Reading a nanobody's interface with a bacterial rhodanese-like domain, step by step

A single tryptophan, on a helix of the target, is the most distinctive feature of this site: a large, flat aromatic with a lysine close by on the same helix and an exposed strand alongside. The target is a rhodanese-like domain-containing protein from a bacterial candidate phylum. The binder is a nanobody, a single antibody domain that makes contact mainly through three loops, CDR1 to CDR3. All structures and outcomes here were computed, not measured in a laboratory.

Target sequence: MPHSRSKFTFMTPPQHLDSLDPETFFAWQHKLEGIVIDVRSPLETAQGTLTKDTLEFNLYDPLFTSKIKTLDPTKHYFLYCATGNRSKAAKQLMSALGCTFVVDLQGGIVRARSEGF

Starting nanobody sequence: QVQLVESGGGLVQAGGTLKLSCAASGSVLRVALMAWYRQAPGKQRELVASIKSNDIINYADSVKGRFTISKDNAENTLYLRMNSLKPEDTAVYYCKALVDVETGFESYWGQGTQVTVSS

Co-folded model of the target and the binder:
């Protein structure tokens, strides 16, 4: 450690299929220019998404798989839902369909907003 | 390498106002986010407010409408103006900087400043 400085920790790069706390999710989404996907229902997304550029791919839409197959599989995908369960499932499906970097948000948008994200 | 020094804490009666300062020095050009956290005795440290390098601000629900985060880029100083203080706001308040480095991010913390709100 160099002399005299504030205490610090290092935030390591996320890996494919990681589940990320809100701070890590948003920091790396920005740094990697990751594509954000909200997998909630349209009723939920109508009340607001995390960013204006968020893609809205309802996990329970019969066309969900078709929509995933239109994506560039080499891009960085950052998934979320309300509380984390749906986005965890969507992450596994996107990986199975060929996406090489998919991560999800622990606790979903509910946790992120409660933590000031 | 970032140094953070908090000041402005103290004892105040409920309903009062305090303004906290966090002076940042060192390699401050790559700061992605600055934030205020607080930790009350026996509780986990919690986010109070954050400001990103693109000026997006977020607040914890418990402080919305009462606290205002701001920064002075010329002085590399982060502020927290706390109005309508309540006894539950009693805590040590910490400044945090998230610094974008080539291989990831480094989080830096100040030493903290005590805020005590009496009823």
């Amino acid at each position: 450690m160099p002399h005299s400085r504030s205490k610090f920790t290092f935030m390591t790069p996320p890996q494919h299929l990681d589940s990320l706390d809100p701070e890590t999710f948003f920091a790396w989404q920005h740094k990697l220019e990751g594509i954000v996907i909200d997998v909630r229902s349209p009723l939920e997304t109508a009340q607001g998404t995390l960013t204006k550029d968020t893609l809205e791919f309802n996990l329970y839409d019969p066309l969900f798989t078709s929509k995933i197959k239109t994506l560039d599989p080499t891009k960085h995908y950052f998934l979320y839902c309300a509380t984390g369960n749906r986005s965890k499932a969507a992450k596994q499906l996107m990986s199975a369909l060929g996406c090489t970097f998919v991560v999800d948000l622990q606790g979903g948008i509910v946790r992120a907003r409660s933590e000031g994200f | 390498q970032v140094q953070l020094v908090e000041s402005g804490g103290g004892l105040v009666q409920a309903g009062g106002t305090l303004k906290l300062s966090c002076a940042a020095s060192g390699s401050v050009l790559r700061v992605a986010l600055m934030a205020w956290y607080r930790q009350a005795p026996g509780k986990q440290r919690e986010l109070v407010a954050s400001i990103k390098s693109n000026d997006i601000i977020n607040y914890a629900d418990s402080v919305k409408g009462r606290f205002t985060i701001s920064k002075d880029n010329a002085e590399n100083t982060l502020y927290l103006r706390m109005n309508s203080l309540k006894p539950e706001d009693t805590a040590v308040y910490y400044c945090k900087a998230l610094v974008d480095v080539e291989t990831g991010f480094e989080s830096y913390w100040g030493q903290g400043t005590q805020v005590t709100v009496s009823s």

Numbering runs sequentially along each chain. In the starting model, the binder's CDR3 did most of the work. Its Phe105 rested against the target's Met11, Ala27, Trp28 and Lys31, and its backbone paired with the target strand around Lys7 and Thr9. Two CDR3 side chains formed salt bridges: Lys96 with the target's Glu23, and Asp100 with Lys31. Each step below was compared with the running best, which at first was this starting design.

Let's talk about Asp100→Gly + Thr103→Ile, both in the binder's CDR3. Asp100 held the salt bridge with the target's Lys31, while Thr103 only grazed Phe10, Pro13 and Trp28. The pair was predicted to hurt binding to the target, so the running best stayed as it was. The new complex could not be modelled with confidence, leaving no new contacts to read. Glycine has no side chain with which to keep a salt bridge, which may be part of the reason.

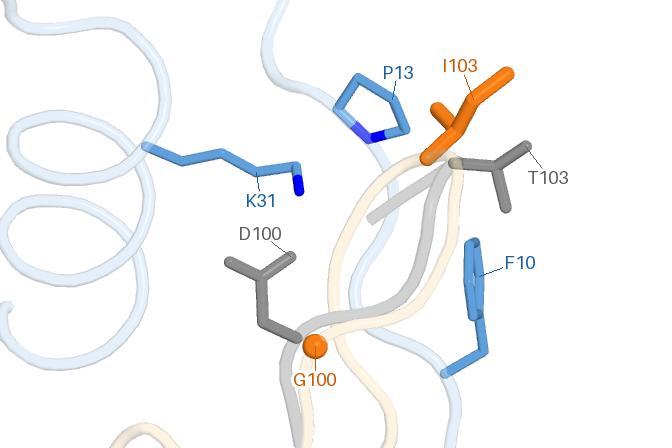
Asp100→Gly and Thr103→Ile, laid onto the earlier design's placement, with the old side chains gray, the new ones orange, and the target's Phe10, Pro13 and Lys31 blue. The close-ups each come from a single predicted structure, whose polar contacts are dashed; the text counts only contacts that most of the models share.

The next step combined Lys96→Ala + Ser107→Asn, again in CDR3. Lys96 formed the salt bridge with the target's Glu23, and Ser107 paired backbone to backbone with Thr9 on the target strand. As far as binding the target goes, the combination was predicted to be detrimental, and it was dropped. No reliable placement emerged for the variant. Alanine carries no charge to offer Glu23, a plausible cause, though the change at 107 could equally be to blame.

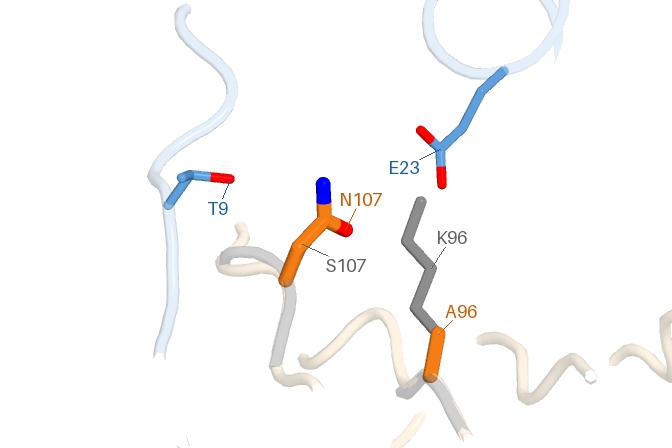
Lys96→Ala and Ser107→Asn, laid onto the earlier design's placement, beside the target's Thr9 and Glu23.

Leu98→Val + Ser107→Gly came next. The binder's Leu98 made slight contact with the target's Met11, Glu23 and Ala27, and Ser107 still paired with Thr9. In terms of binding, the pair was predicted to be a step backward from the running best, which was kept. The model gave no trustworthy interface to inspect. Glycine makes a backbone more flexible, which might have loosened the pairing with the strand.

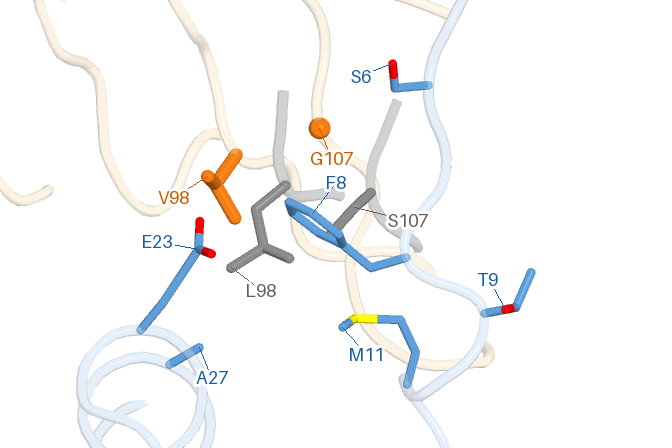
Leu98→Val and Ser107→Gly, with the target's Ser6, Phe8, Thr9, Met11, Glu23 and Ala27.

Let's talk about Glu106→Ala + Ser107→Asp. Glu106 lay against two aromatic residues of the target strand, Phe8 and Phe10, and its neighbor Ser107 supplied the backbone pairing with Thr9. Together they were predicted to hurt binding to the target, and neither was kept. With no dependable model of the variant, the contacts could not explain the result or separate the two substitutions.

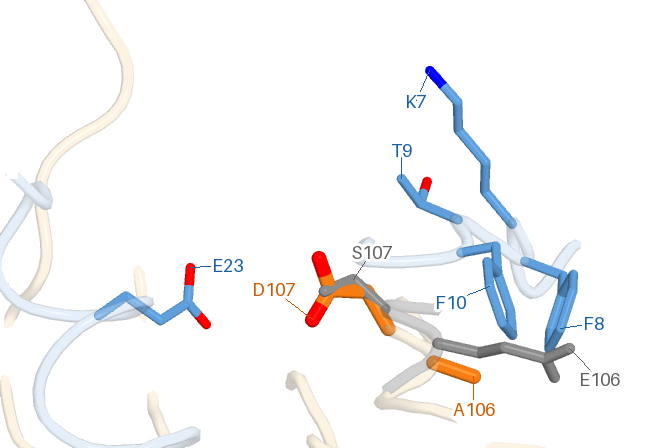
Glu106→Ala and Ser107→Asp, near the target's Lys7, Phe8, Thr9, Phe10 and Glu23.

Leu98→Phe + Ser107→Gly returned to two positions already seen. Leu98 touched Met11, Glu23 and Ala27 of the target only lightly, and Ser107 paired with Thr9. As far as binding the target goes, this pair was predicted to be detrimental, so the running best was unchanged. Once more the interface could not be modelled with confidence. Position 98 had now been made both smaller and larger alongside the same Gly107, so that glycine may be the shared problem, though this is not proof.

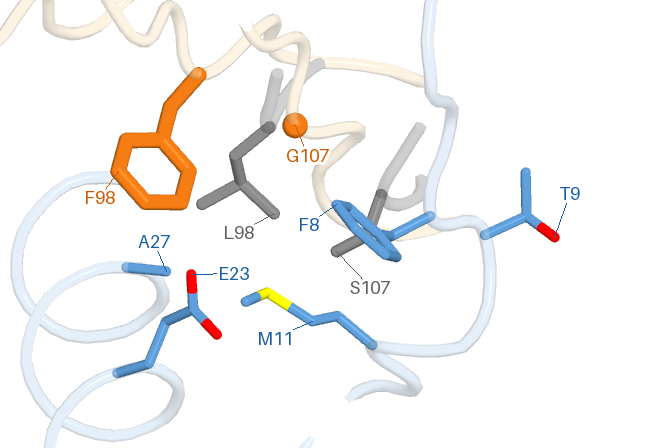
Leu98→Phe and Ser107→Gly, with the target's Phe8, Thr9, Met11, Glu23 and Ala27.

Gly104→Ala + Glu106→Ala followed. Gly104 lightly brushed the target's Phe10, Met11, Trp28 and Lys31, while Glu106 sat against Phe8 and Phe10. In terms of binding, the pair was predicted to be an improvement over the running best, and both substitutions were carried forward. Ala106 kept its contact with Phe10 but not Phe8, and Ala104 still made only light contact. Elsewhere, the binder's Lys52 settled against Phe26, and the backbone hydrogen bond to Lys31 passed from Val101 to Glu102. One likely reason is that alanine suits an aromatic surface better than a charged glutamate does.

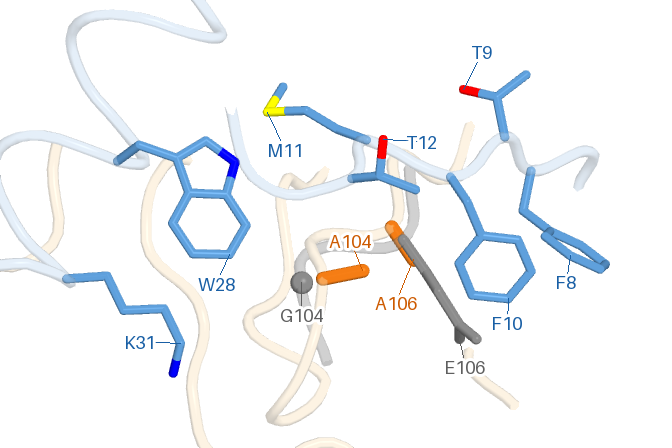
Gly104→Ala and Glu106→Ala, with the target's Phe8, Thr9, Phe10, Met11, Thr12, Trp28 and Lys31.

Let's talk about Leu98→Phe + Ser107→Arg. In the new running best, Leu98 rested against the target's Glu23, and Ser107 kept its backbone pairing with Thr9. The pair was predicted to hurt binding to the target, and by a large margin, so it was discarded. The variant could not be placed reliably. Arginine is far bulkier than serine and charged, and may not fit so close to the strand.

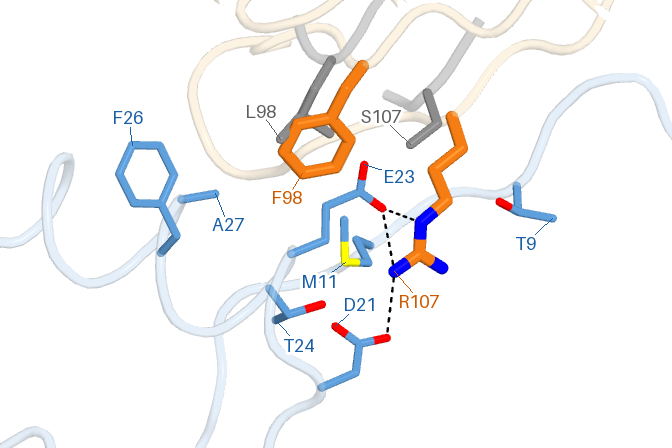
Leu98→Phe and Ser107→Arg, near the target's Thr9, Met11, Asp21, Glu23, Thr24, Phe26 and Ala27.

The following step joined Val101→Phe + Phe105→Pro. Val101 lay against the target's Phe10. Phe105 covered Met11, Ala27, Trp28 and Lys31, and also paired with Met11 through its backbone. As far as binding the target goes, the pair was predicted to be beneficial, and both changes joined the running best. Phe101 stayed on Phe10 and regained a backbone hydrogen bond to Lys31, while Pro105 preserved every contact listed for Phe105. Asp100 lost its salt bridge with Lys31, yet the prediction still improved. The larger hydrophobic side chain at 101 probably covers Phe10 better.

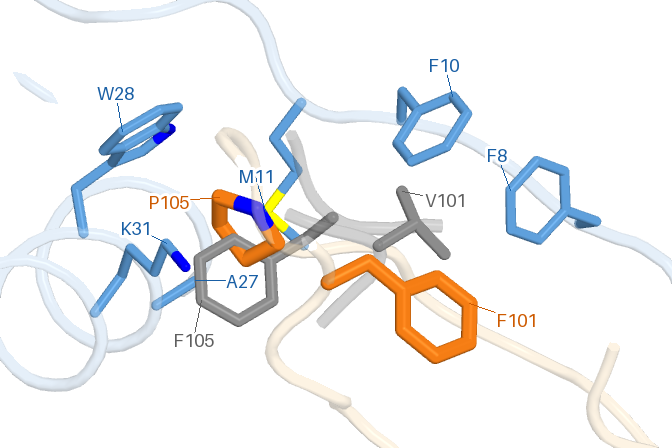
Val101→Phe and Phe105→Pro, with the target's Phe8, Phe10, Met11, Ala27, Trp28 and Lys31.

Leu33→Phe + Ile56→Tyr + Asn58→Tyr moved attention to CDR1 and CDR2. Leu33 rested against the target's Phe26 and Phe117, Ile56 made slight contact with Leu50, and Asn58 lay on Gly116. In terms of binding, the trio was predicted to be an improvement over the running best, and all three were carried forward. Phe33 and Tyr58 kept their predecessors' partners, whereas Tyr56 found new ones, hydrogen bonding to Arg113 and lying against Arg113 and Phe117. Tyrosine's combination of an aromatic ring and a polar group may suit that corner, but the three substitutions were not tested separately.

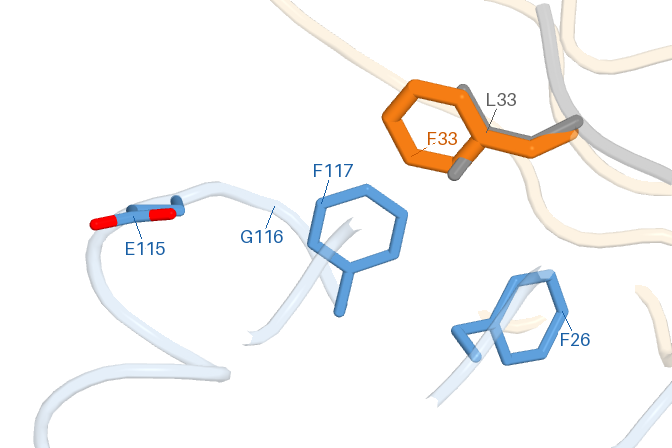
Leu33→Phe, facing the target's Phe26, Glu115, Gly116 and Phe117.

Let's talk about Lys52→Arg + Asn54→Asp in CDR2. Lys52 lay against the target's Phe26 and Phe117, its side chain hydrogen bonded to the backbone of Leu50, and it sat near the like-charged Arg113. Asn54 only skimmed Leu50 and Thr51. The pair was predicted to help binding to the target, and both substitutions were kept. Arg52 retained those contacts and added a hydrogen bond to the backbone of Phe117; Asp54 still touched little. Arginine can form more hydrogen bonds than lysine, which may account for part of the gain.

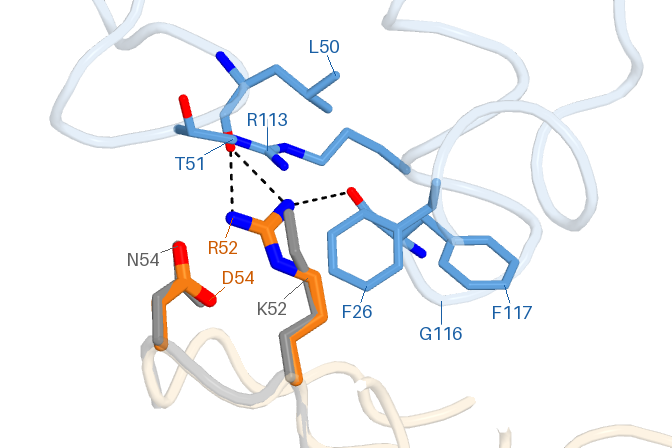
Lys52→Arg and Asn54→Asp, with the target's Phe26, Leu50, Thr51, Arg113, Gly116 and Phe117.

Asp100→Lys + Phe101→Leu was tried next. Asp100 now hydrogen bonded to the target's His30 and lay against Lys31; Phe101 covered Phe10 and bonded to Lys31 through its backbone. As far as binding the target goes, the pair was predicted to be detrimental, and the running best stood. Leu101 kept both contacts, but Lys100 kept only Lys31, and the binder's Arg30 lost its contacts with His30 and Glu33. Repulsion between Lys100 and the target's Lys31 is a likely contributor.

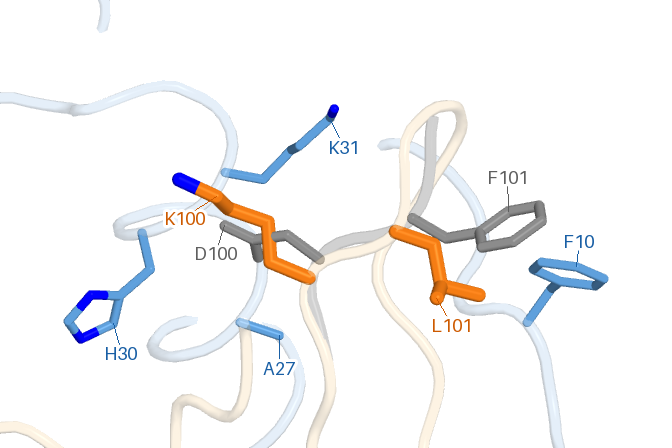
Asp100→Lys and Phe101→Leu, near the target's Phe10, Ala27, His30 and Lys31.

Arg30→Ser + Phe101→Leu paired the same leucine with a CDR1 change. Arg30 lay against the target's His30, hydrogen bonded to its backbone, and formed a salt bridge with Glu33. Phe101 contacted Phe10 and Lys31 as before. In terms of binding, the pair was predicted to be neither a gain nor a loss relative to the running best, so it was not adopted. Ser30 barely met His30, while Leu101 kept its predecessor's contacts. Leucine is still a sizeable hydrophobic residue, which may be enough for Phe10.

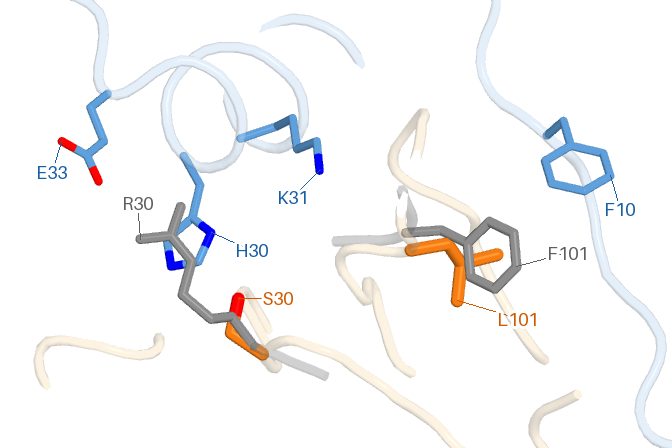
Arg30→Ser and Phe101→Leu, with the target's Phe10, His30, Lys31 and Glu33.

Let's talk about Arg52→Trp + Ser107→Gly. Arg52 lay on the target's Phe26 and Phe117 and hydrogen bonded to the backbones of Leu50 and Phe117; Ser107 paired with Thr9. The pair was predicted to hurt binding to the target severely, and was rejected. No confident model was available. Tryptophan has fewer hydrogen-bonding groups than arginine, a possible cause alongside the glycine.

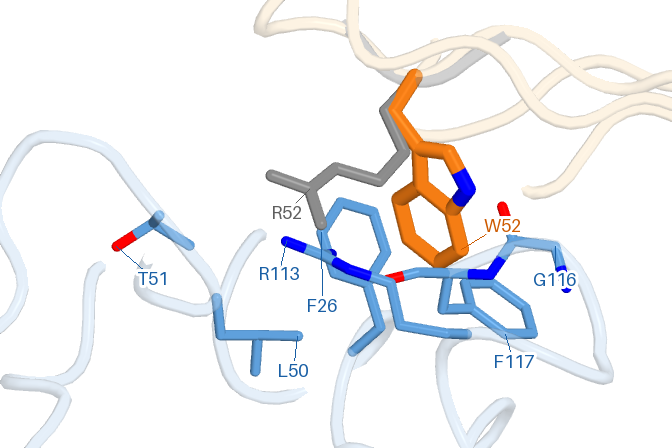
Arg52→Trp, laid onto the earlier design's placement, near the target's Phe26, Leu50, Thr51, Arg113, Gly116 and Phe117.

Ser50→Leu + Ala104→Ile enlarged two small binder residues. Ser50's side chain hydrogen bonded to the backbone of the target's Gly116, and Ala104 rested on Trp28. As far as binding the target goes, the pair was predicted to be neutral, and the running best was retained. Leu50 now lay against Phe117, and Ile104 against Phe10 and Pro13, while Tyr56 lost its hydrogen bond to Arg113. New hydrophobic contact may have roughly balanced the lost polar contacts.

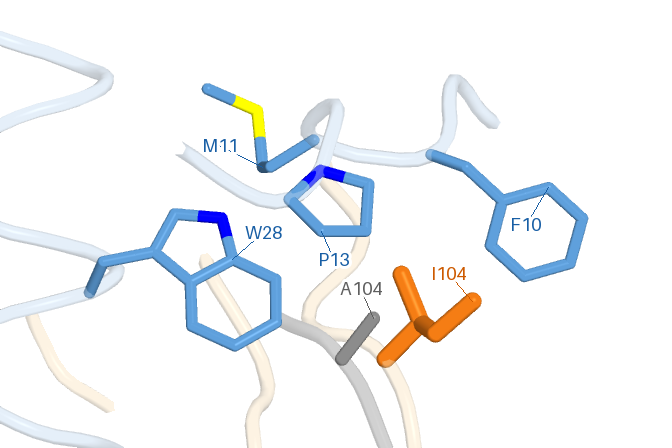
Ala104→Ile, with the target's Phe10, Met11, Pro13 and Trp28.

Arg52→Lys + Tyr58→Phe made two conservative changes. Arg52 had the contacts just described, and Tyr58 lay on the target's Gly116. In terms of binding, the pair was predicted to be neither a gain nor a loss relative to the running best, and was not carried forward. Lys52 kept all of arginine's listed contacts, including both backbone hydrogen bonds, and Phe58 stayed on Gly116. Lysine shares arginine's positive charge and hydrogen-bonding ability, which probably explains the tolerance.

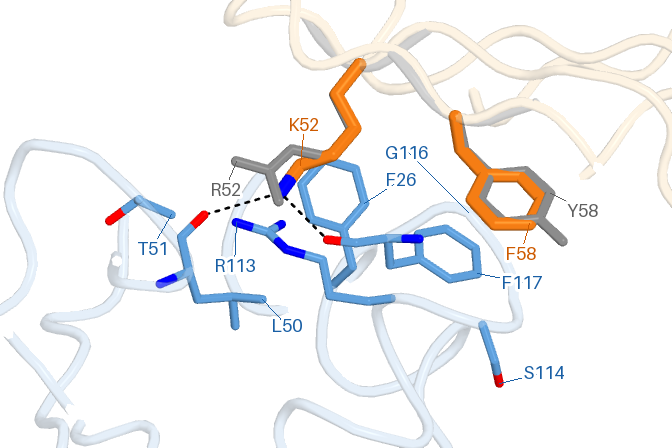
Arg52→Lys and Tyr58→Phe, with the target's Phe26, Leu50, Thr51, Arg113, Ser114, Gly116 and Phe117.

Let's talk about Leu98→Lys + Phe101→Ile + Thr103→Val. Leu98 lay against the target's Glu23 and Phe117, Phe101 held Phe10 and Lys31, and Thr103 merely grazed Trp28 and Lys31. The trio was predicted to hurt binding to the target by a wide margin, so nothing was kept. The variant's interface could not be modelled reliably. Placing a charged lysine where leucine met Phe117 is one candidate cause, but the three were never separated.

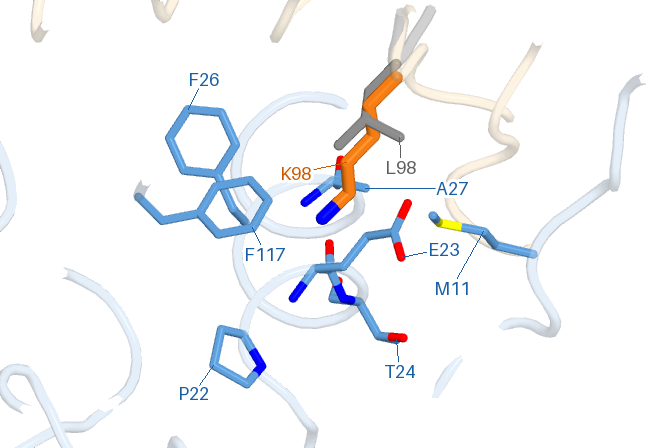
Leu98→Lys, laid onto the earlier design's placement, near the target's Met11, Pro22, Glu23, Thr24, Phe26, Ala27 and Phe117.

Arg52→Ile + Pro105→Ile + Ser107→Gln spanned CDR2 and CDR3. Arg52 had its aromatic contacts and backbone hydrogen bonds, Pro105 covered Met11, Ala27, Trp28 and Lys31, and Ser107 paired with Thr9. As far as binding the target goes, the trio was predicted to be strongly detrimental, and the running best stood. Ile105 and Gln107 kept their predecessors' listed contacts. Ile52 still lay on Phe26 and Phe117 but lost both hydrogen bonds, which an isoleucine side chain cannot form. That loss is a likely contributor.

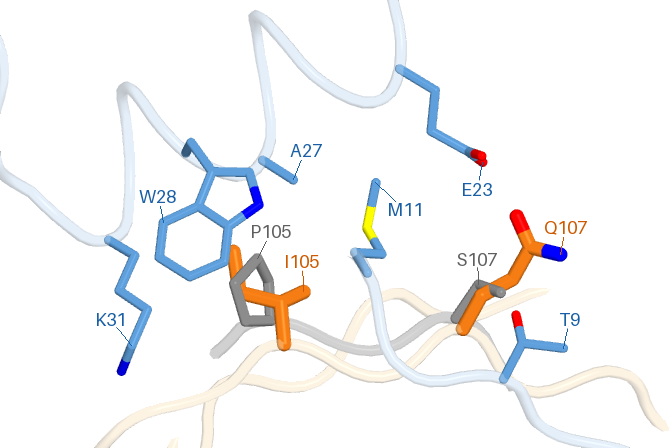
Arg52→Ile, Pro105→Ile and Ser107→Gln, with the target's Thr9, Met11, Glu23, Ala27, Trp28 and Lys31.

The overall best was therefore the design reached with Lys52→Arg + Asn54→Asp, which also carried Leu33→Phe, Ile56→Tyr, Asn58→Tyr, Val101→Phe, Gly104→Ala, Phe105→Pro and Glu106→Ala. It was predicted to bind far better than the starting nanobody.

Best design sequence: QVQLVESGGGLVQAGGTLKLSCAASGSVLRVAFMAWYRQAPGKQRELVASIRSDDYIYYADSVKGRFTISKDNAENTLYLRMNSLKPEDTAVYYCKALVDFETAPASYWGQGTQVTVSS

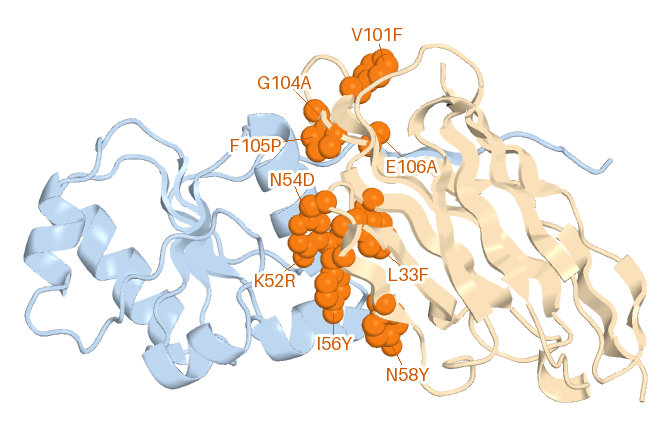
The whole final complex, with the target pale blue, the binder pale orange, and the side chains that differ from the start shown as orange spheres.

What does this target want from a binder? Along its strand, the predictions favor leaving Ser107 alone: asparagine, glycine, aspartate, arginine and glutamine all appeared in losing combinations, though never by themselves. Glutamine even kept the pairing with Thr9, so that contact alone does not guarantee a good result. Beside it, a small Ala106 facing Phe10 was part of one gain and one loss, the loss coming with Asp107. Position 101 favors a large hydrophobic residue against Phe10; phenylalanine was part of a gain, and leucine appeared tolerable.

Around the helix, the predictions favor Pro105 against Met11, Ala27, Trp28 and Lys31. They also favor keeping Asp100 near His30 and Lys31, and avoiding a positive charge there. Lys96 opposite Glu23 and Leu98 near Glu23 and Phe117 are best kept, with the caution that their replacements were tested only in company. Arg30 looked dispensable in the one combination that removed it.

Near Phe26, Phe117 and Arg113, the predictions favor aromatic residues at 33, 56 and 58, with Tyr56 also offering a hydrogen bond. At 52, they favor a long, positively charged side chain that can lie on the aromatics and hydrogen bond to the target's backbone. Arginine and lysine both served, while tryptophan and isoleucine appeared only in heavy losses.